# Side-chain substitutions in a minibinder against a STAS-domain protein

Target, a STAS-domain containing protein from Paludisphaera borealis: MSIATTTPDDPSGRCPVCGAVVVDAANRSCDGCGWLAWFSWEDLGDVQVLKPAGNLLHPEPLQKFLDAFTPRPGSRFVLNLADAQYISSAALAKLLTLRKRLLGQNARIVLRYVHPDLWEVFRVTRLDSYFEVED

Starting design, a 72-residue minibinder: MSEERRRRYQAFFFAAQFLIKKGDEEKVVEIGKRADKAKNLKEVIEILKESLPDELDELKEFMIDNFGFELE

Structure prediction before any mutation:
Amino acid sequence: MSIATTTPDDPSGRCPVCGAVVVDAANRSCDGCGWLAWFSWEDLGDVQVLKPAGNLLHPEPLQKFLDAFTPRPGSRFVLNLADAQYISSAALAKLLTLRKRLLGQNARIVLRYVHPDLWEVFRVTRLDSYFEVED
Amino acid sequence: MSEERRRRYQAFFFAAQFLIKKGDEEKVVEIGKRADKAKNLKEVIEILKESLPDELDELKEFMIDNFGFELE
């Protein structure tokens, strides 16, 4: 599906992973690759917000975001996880890549609305110290 | 989460932290994709052995020293 897009206008209507036209936007699924990992993006200047529109099952949506993303130095990057209850190992590894890139530009990464079951994964793997959490 | 699932996550992500310290972030995603298909801890350990044959002893020591985690 086209995830919730980064703007109210999604001019392409295309899957951010494979580029296929999303025929059933209401289901937020991609007929080309089968992924449901859509996101919205807001750039508010000193604050940037990325919100996945569901579970983070695959690394490729984050990879596509990273391919186009230029961190704003000194900014605050918010990852809104309100719709996510699960993250795959490969997607979390890609999230660590995003974190490293942000820190390299003196930007902060902050997680919001982290489901308790998802946070437990961060805790048992000692990755909870890698991320700030806000609500 | 179950003990089995917890140990699978720990095995992969402690290895990921080792690889990040060595500058091998590309391997972290590659190994993570394989780990997502693993059905048990033994399979994660085999993935690590296959992916890091020359670093396995160093990885095991890193896991014990930093996390108190015995890989196998």

The site on the target is mostly helical. It includes the nonpolar residues Leu92, Leu96, Val121, Val124 and Leu127, the small polar Ser89 and Thr125, and the charged Glu60, Lys94, Lys100, Glu120 and Arg126. The binder meets it mainly through helices 1 and 2, with further contacts from the N terminus and helix 4.

All structures are computed, and each effect on binding is a judgment drawn from a structure prediction model's assessment of the interface, not a measurement. Each design is made from, and compared with, the best one so far, called the working design. Below, target residues are marked as such, and all others belong to the binder.

(1) N66Q and F67N alter neighbors in helix 4, where Asn66 grazes target Arg126 and Phe67 rests against it. The pair is predicted to destabilize the complex and is dropped. Gln66 has no lasting contact, Asn67 only brushes the arginine, and Gln17 loses its hydrogen bond and packing with target Tyr130. A small amide probably covers the arginine less well than an aromatic ring, although the two substitutions are not separated here.

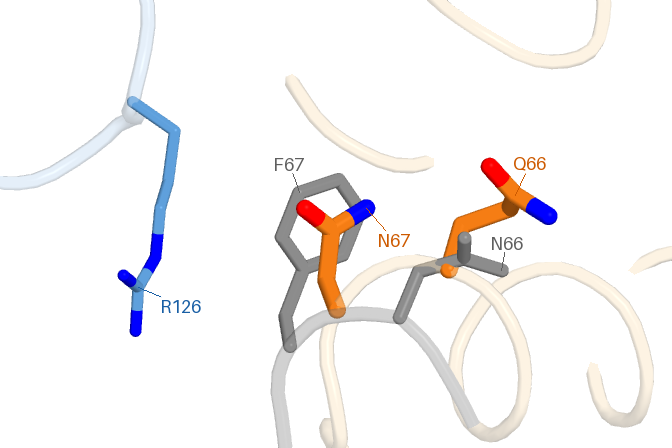
F67N and N66Q beside target Arg126, with old side chains in gray, new ones in orange and the target's residues in blue. Each close-up shows one of several predicted models, with close polar atoms joined by dashes; the text goes by what most predictions agree on, which may be fewer bonds.

(2) A35V enlarges a helix 2 residue that has no consistent contact with the target. This is predicted to stabilize the complex, and Val35 enters the working design. The valine just reaches target Ser89. Its extra methyl groups may fill space at the edge of the interface, though so light a contact is only a partial explanation.

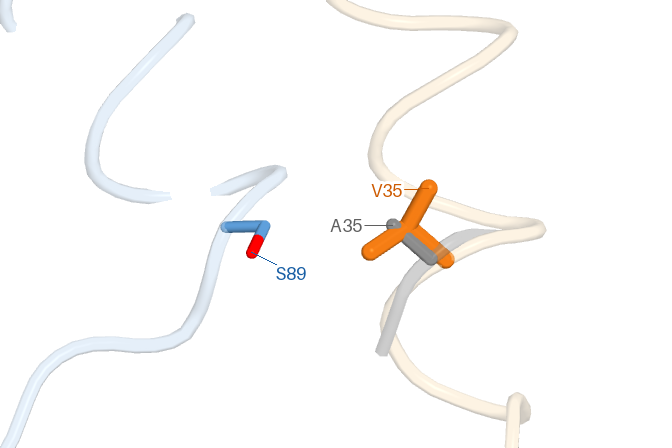
A35V beside target Ser89.

(3) Y9P replaces a helix 1 tyrosine lying against target Val121, while V35A removes the light contact with target Ser89. The prediction is a less stable complex, so Tyr9 and Val35 stay. Pro9 merely skims target Thr125, Ala35 has no steady partner, and Met1 leaves target Val121. Both substitutions plausibly contribute: one undoes the preceding gain, and the other trades a large ring for a residue that disrupts helical hydrogen bonding.

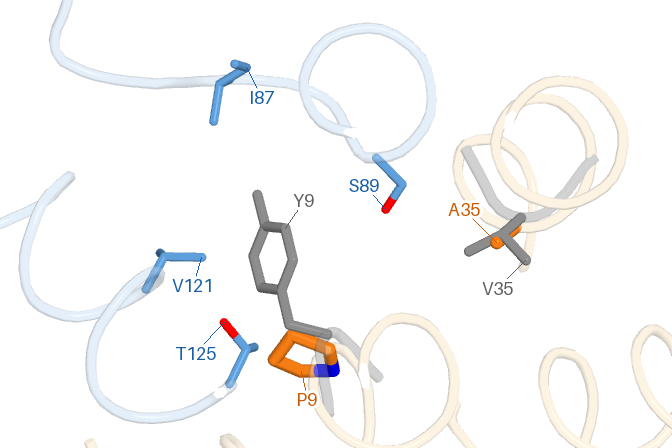
Y9P and V35A with target Ile87, Ser89, Val121 and Thr125.

(4) F13E puts a carboxylate in helix 1, where Phe13 sits among target Ser89, Leu92, Thr125 and Leu127. It is predicted to destabilize the complex and is not kept. Glu13 still meets target Thr125 and Leu127 but loses the others. The likely cost is that of taking a charge out of water and placing it beside leucines.

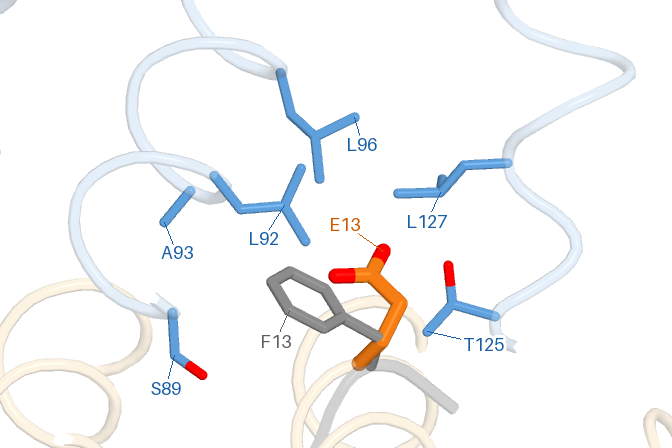
F13E among target Ser89, Leu92, Leu96, Thr125 and Leu127.

(5) F14L changes a helix 1 ring that lies on target Thr125 and Arg126, and V35T changes the valine grazing target Ser89. Together they are predicted to destabilize the complex strongly, and both are discarded. Thr35 keeps its light contact, but Leu14 has no stable partner. Met1 also loses a backbone hydrogen bond to target Glu120, and Phe13 comes off target Ser89. Leucine may lack the reach of the ring, though a cost from the threonine cannot be excluded.

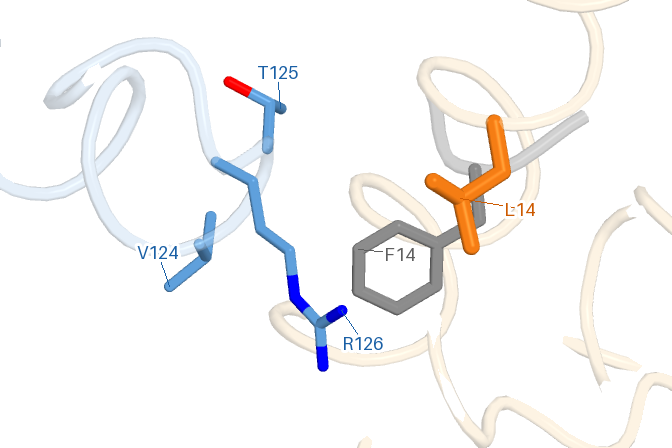
F14L with target Val124, Thr125 and Arg126.

(6) F14Y adds a hydroxyl to that same ring, and I20D replaces a helix 1 isoleucine that contacts target Leu96. The complex is predicted to be destabilized, leaving the working design unchanged. Tyr14 preserves the ring's contacts, Asp20 exchanges the leucine contact for a salt bridge to target Lys100, and Val29 loses target Ala93. Suspicion falls on the aspartate, since an ion pair may not repay lost nonpolar packing, but neither substitution is tested alone.

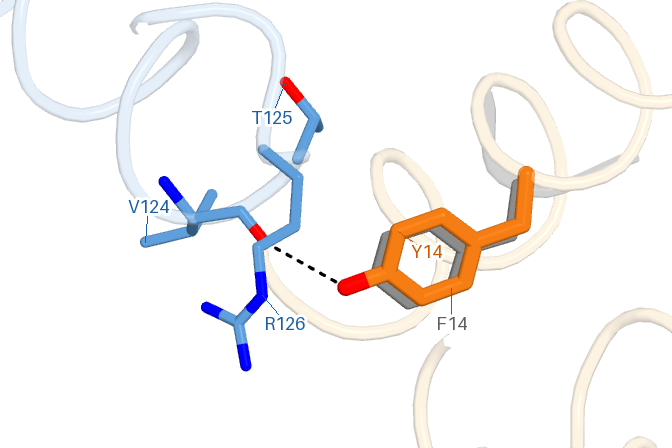
F14Y with target Val124, Thr125 and Arg126.

(7) M1K and K33V are made together. Met1 lies against target Glu120, Val121 and Val124, with a backbone hydrogen bond to the glutamate, while Lys33 in helix 2 touches target Pro59 and pairs with target Glu60. A large destabilization is predicted, and neither is retained. Lys1 holds no persistent contact, and Val33 only grazes target Pro59 and Ala90. Loss of the terminal packing, the salt bridge or both could be responsible.

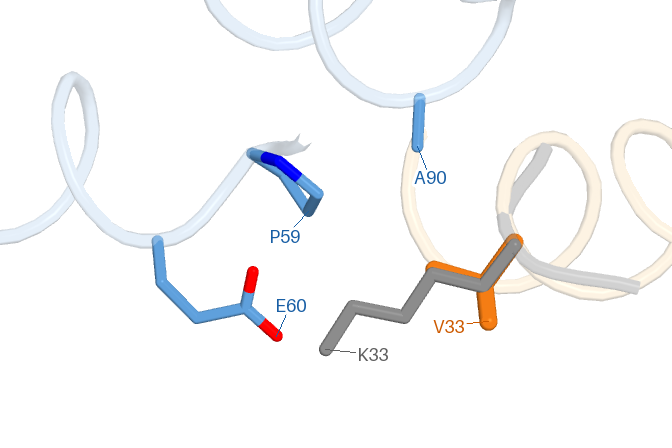
K33V with target Pro59, Glu60 and Ala90.

(8) F13M returns to the ring between target Ser89, Leu92, Thr125 and Leu127. The substitution is predicted to stabilize the complex and joins Val35 in the working design. Met13 gives up target Ser89, keeps the other partners and adds target Leu96, although Gln17 and Val28 lose some packing. Taken with F13E, this suggests that the pocket prefers a nonpolar side chain and that a flexible one fits its leucines better.

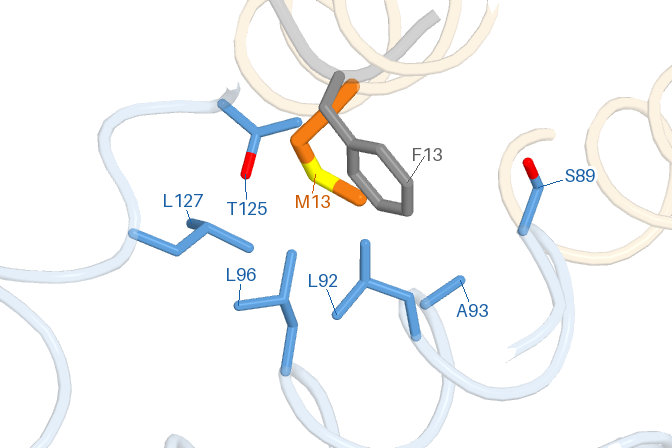
F13M among target Ser89, Leu92, Leu96, Thr125 and Leu127.

(9) Q17N shortens a helix 1 amide that hydrogen bonds to target Tyr130 and to the backbone of target Thr125. Predicted stability is essentially unchanged, and Gln17 remains. Asn17 keeps only the bond to the tyrosine, which suggests that the backbone bond adds little.

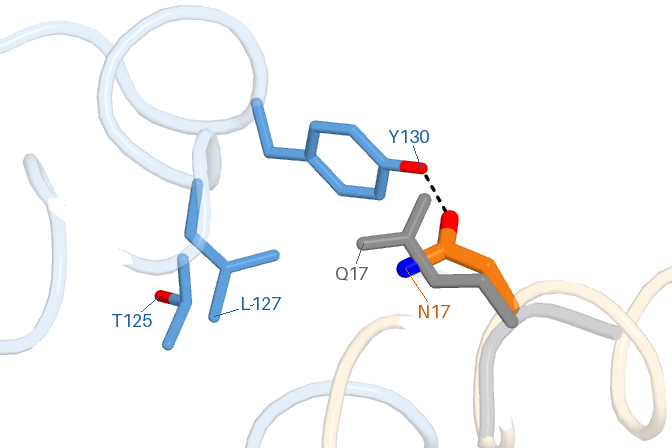
Q17N with target Thr125, Leu127 and Tyr130.

(10) M1N replaces the terminal methionine, which now rests on target Glu120 and Val121. On its own it is predicted to destabilize the complex sharply, so Met1 is kept. Asn1 forms no lasting contact. A short polar side chain apparently cannot stand in for a long nonpolar one on this patch, consistent with the lost contacts of Lys1.

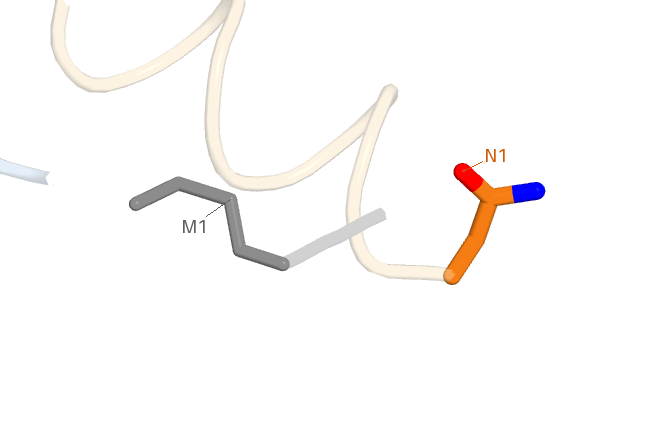
M1N, with the old binder laid onto the new pose and no target residue near enough to be drawn.

(11) F67G removes the side chain of a residue that both leans on target Arg126 and makes a backbone hydrogen bond to it. The result is a large predicted destabilization, and Phe67 stays. Gly67 retains only the hydrogen bond, and Phe14 loses target Thr125; new contacts from Val28 and Asp36 do not compensate. As design 1 suggests, the ring itself seems to matter, although glycine may also loosen helix 4.

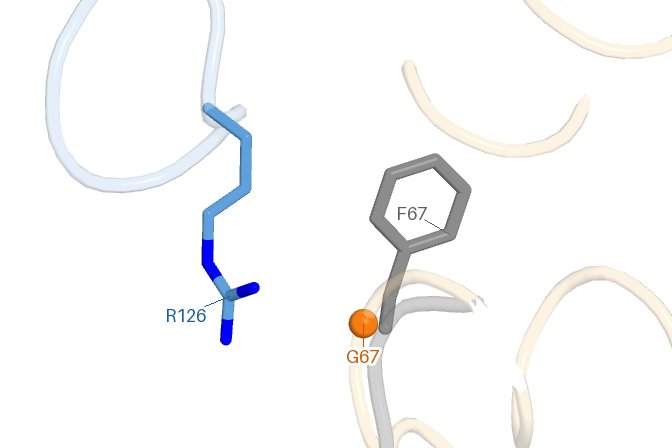
F67G beside target Arg126.

(12) Y9Q is combined with N66S. Tyr9 contacts target Val121 and now hydrogen bonds to the backbone of target Ile87, whereas Asn66 only brushes target Arg126. The combination is predicted to destabilize the complex greatly and is set aside. Gln9 keeps the valine contact but not the hydrogen bond, and Ser66 still brushes the arginine. Gln17, Val28 and Asp36 gain contacts, yet these fall short. Loss of the tyrosine is the likelier cause, though it is not isolated.

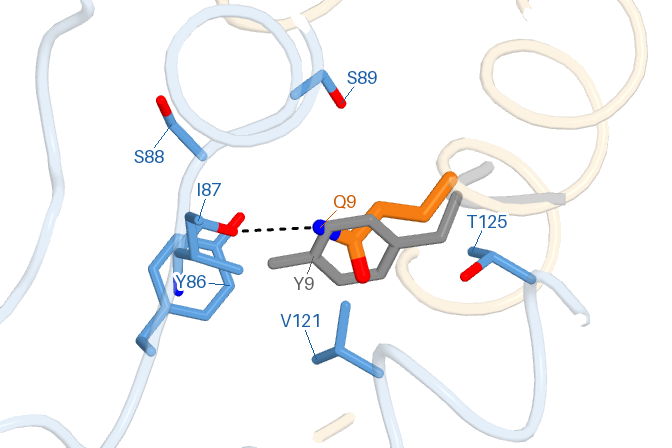
Y9Q with target Tyr86, Ile87, Ser88, Ser89, Val121 and Thr125.

(13) I20F and E25Y introduce two aromatic rings. Ile20 by now only grazes target Leu96, and Glu25 in helix 2 lies along target Lys100 and forms a salt bridge with it. The pair is predicted to stabilize the complex, and both enter the working design. Phe20 settles against the leucine, and Tyr25 lies on the lysine without the ion pair. Elsewhere, Glu26 gains a salt bridge to target Lys94 and Met1 regains target Val124. Broader packing is a plausible reason, but the credit cannot be divided.

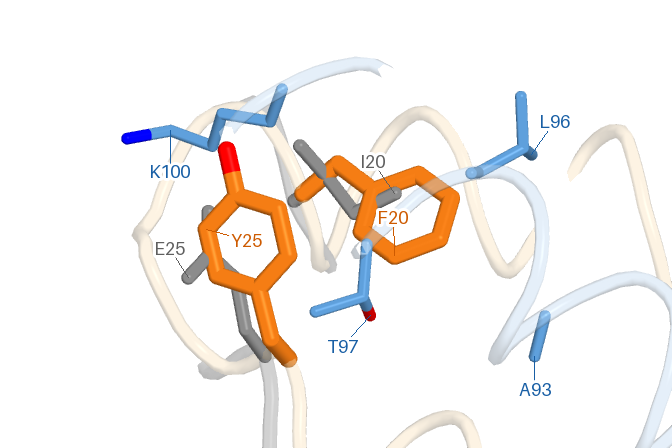
I20F and E25Y with target Ala93, Leu96, Thr97 and Lys100.

(14) F12H exchanges one ring for another where helix 1 covers target Ser89. It is predicted to destabilize the complex severely and is not carried forward. His12 keeps the contact and adds a hydrogen bond to the serine, and Tyr9 and Gln17 also gain contacts. However, Met13 loses target Leu96, Glu26 its bridge to target Lys94, and Val29 target Pro59. The smaller, more polar ring may shift the binder in a way that costs more than the new bonds return.

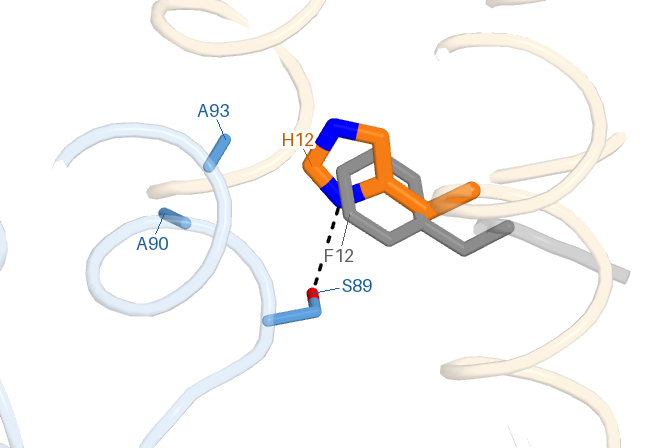
F12H with target Ser89, Ala90 and Ala93.

(15) Q17N is now paired with E70R. Gln17 hydrogen bonds to target Tyr130, and Glu70, in the C-terminal loop, has no regular target partner. The complex is predicted to be about as stable as before, so the working design stands. Asn17 keeps the bond and Arg70 remains unengaged, while Met1 trades its contact with target Val124 for a backbone hydrogen bond to target Glu120. Both substitutions appear to be tolerated.

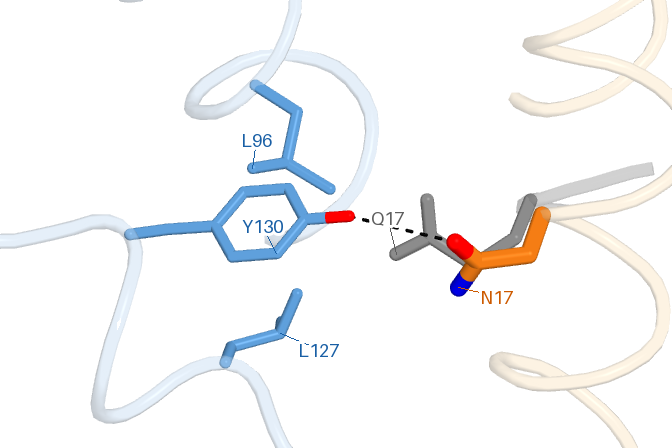
Q17N with target Leu96, Leu127 and Tyr130.

(16) M1G deletes the side chain that spans target Glu120, Val121 and Val124. Strong destabilization is predicted, and Met1 is retained. Gly1 has no steady contact, and Arg5 comes away from target Tyr86. Since lysine, asparagine and glycine all lose this patch, the methionine side chain probably holds the N terminus in place.

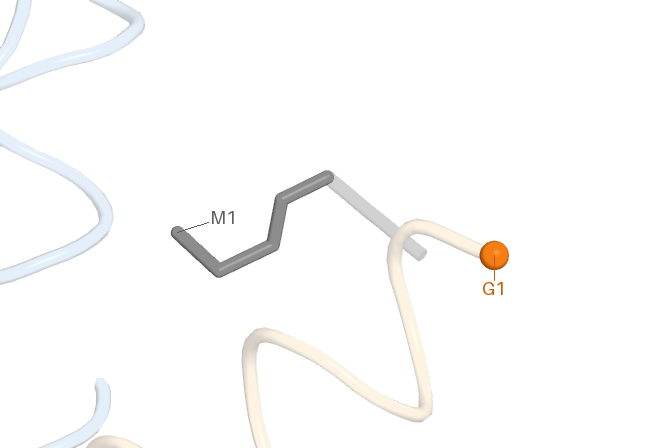
M1G, with the old binder superimposed on the new pose and no target residue close enough to show.

(17) E26D and V35M both alter helix 2, where Glu26 pairs with target Lys94 and Val35 now sits against target Ser89. They are predicted to destabilize the complex substantially, and neither is adopted. Asp26 loses the salt bridge, and Met35 only skims the serine. Aspartate may be too short to reach the lysine, and methionine may fit less neatly than the compact valine; their shares are unresolved.

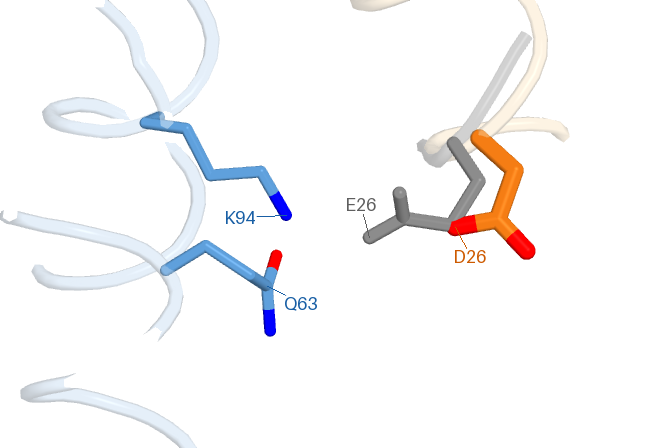
E26D with target Gln63 and Lys94.

The best design overall is design 13, which carries F13M, I20F, E25Y and A35V. Its interface is modelled with confidence, and its complex is predicted to be far more stable than that of the starting design.

Final sequence: MSEERRRRYQAFMFAAQFLFKKGDYEKVVEIGKRVDKAKNLKEVIEILKESLPDELDELKEFMIDNFGFELE

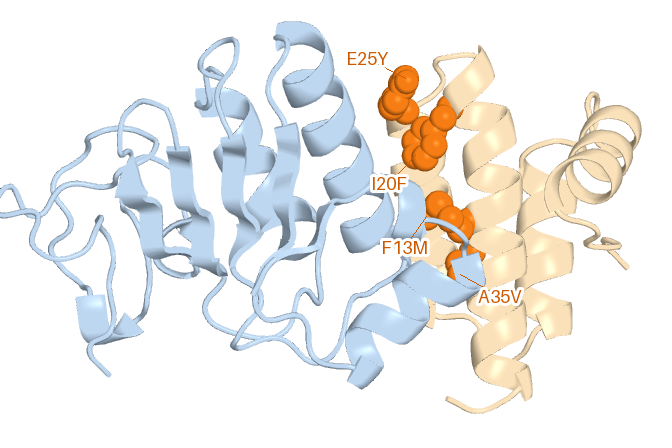
The whole final complex, with the target in pale blue, the binder in pale orange and the side chains that differ from the start as orange spheres.

Against this target, the predictions favor broad nonpolar and aromatic coverage. They prefer methionine at binder position 1, over target Glu120, Val121 and Val124, and at position 13, among target Leu92, Leu96 and Leu127. They prefer phenylalanine at position 12, over target Ser89, and at position 67, against target Arg126, with a compact valine at 35. Evidence from paired substitutions, which is less certain, also favors Tyr9 near target Ile87 and Val121, and rings at positions 14, 20 and 25 against target Arg126, Leu96 and Lys100, respectively.

Polar contacts complete the favored interface. Glu26 and Lys33 pair with target Lys94 and Glu60, and either glutamine or asparagine at position 17 reaches target Tyr130. Asp36 bonds to the backbone of target Ser89 and Ala90, although it is never varied. The predictions disfavor charge beside the target's leucines, small or polar replacements for Met1 and the interface rings and, more tentatively, proline in helix 1 or shorter side chains at positions 26 and 33. In these models, a new hydrogen bond or salt bridge does not by itself make up for lost packing.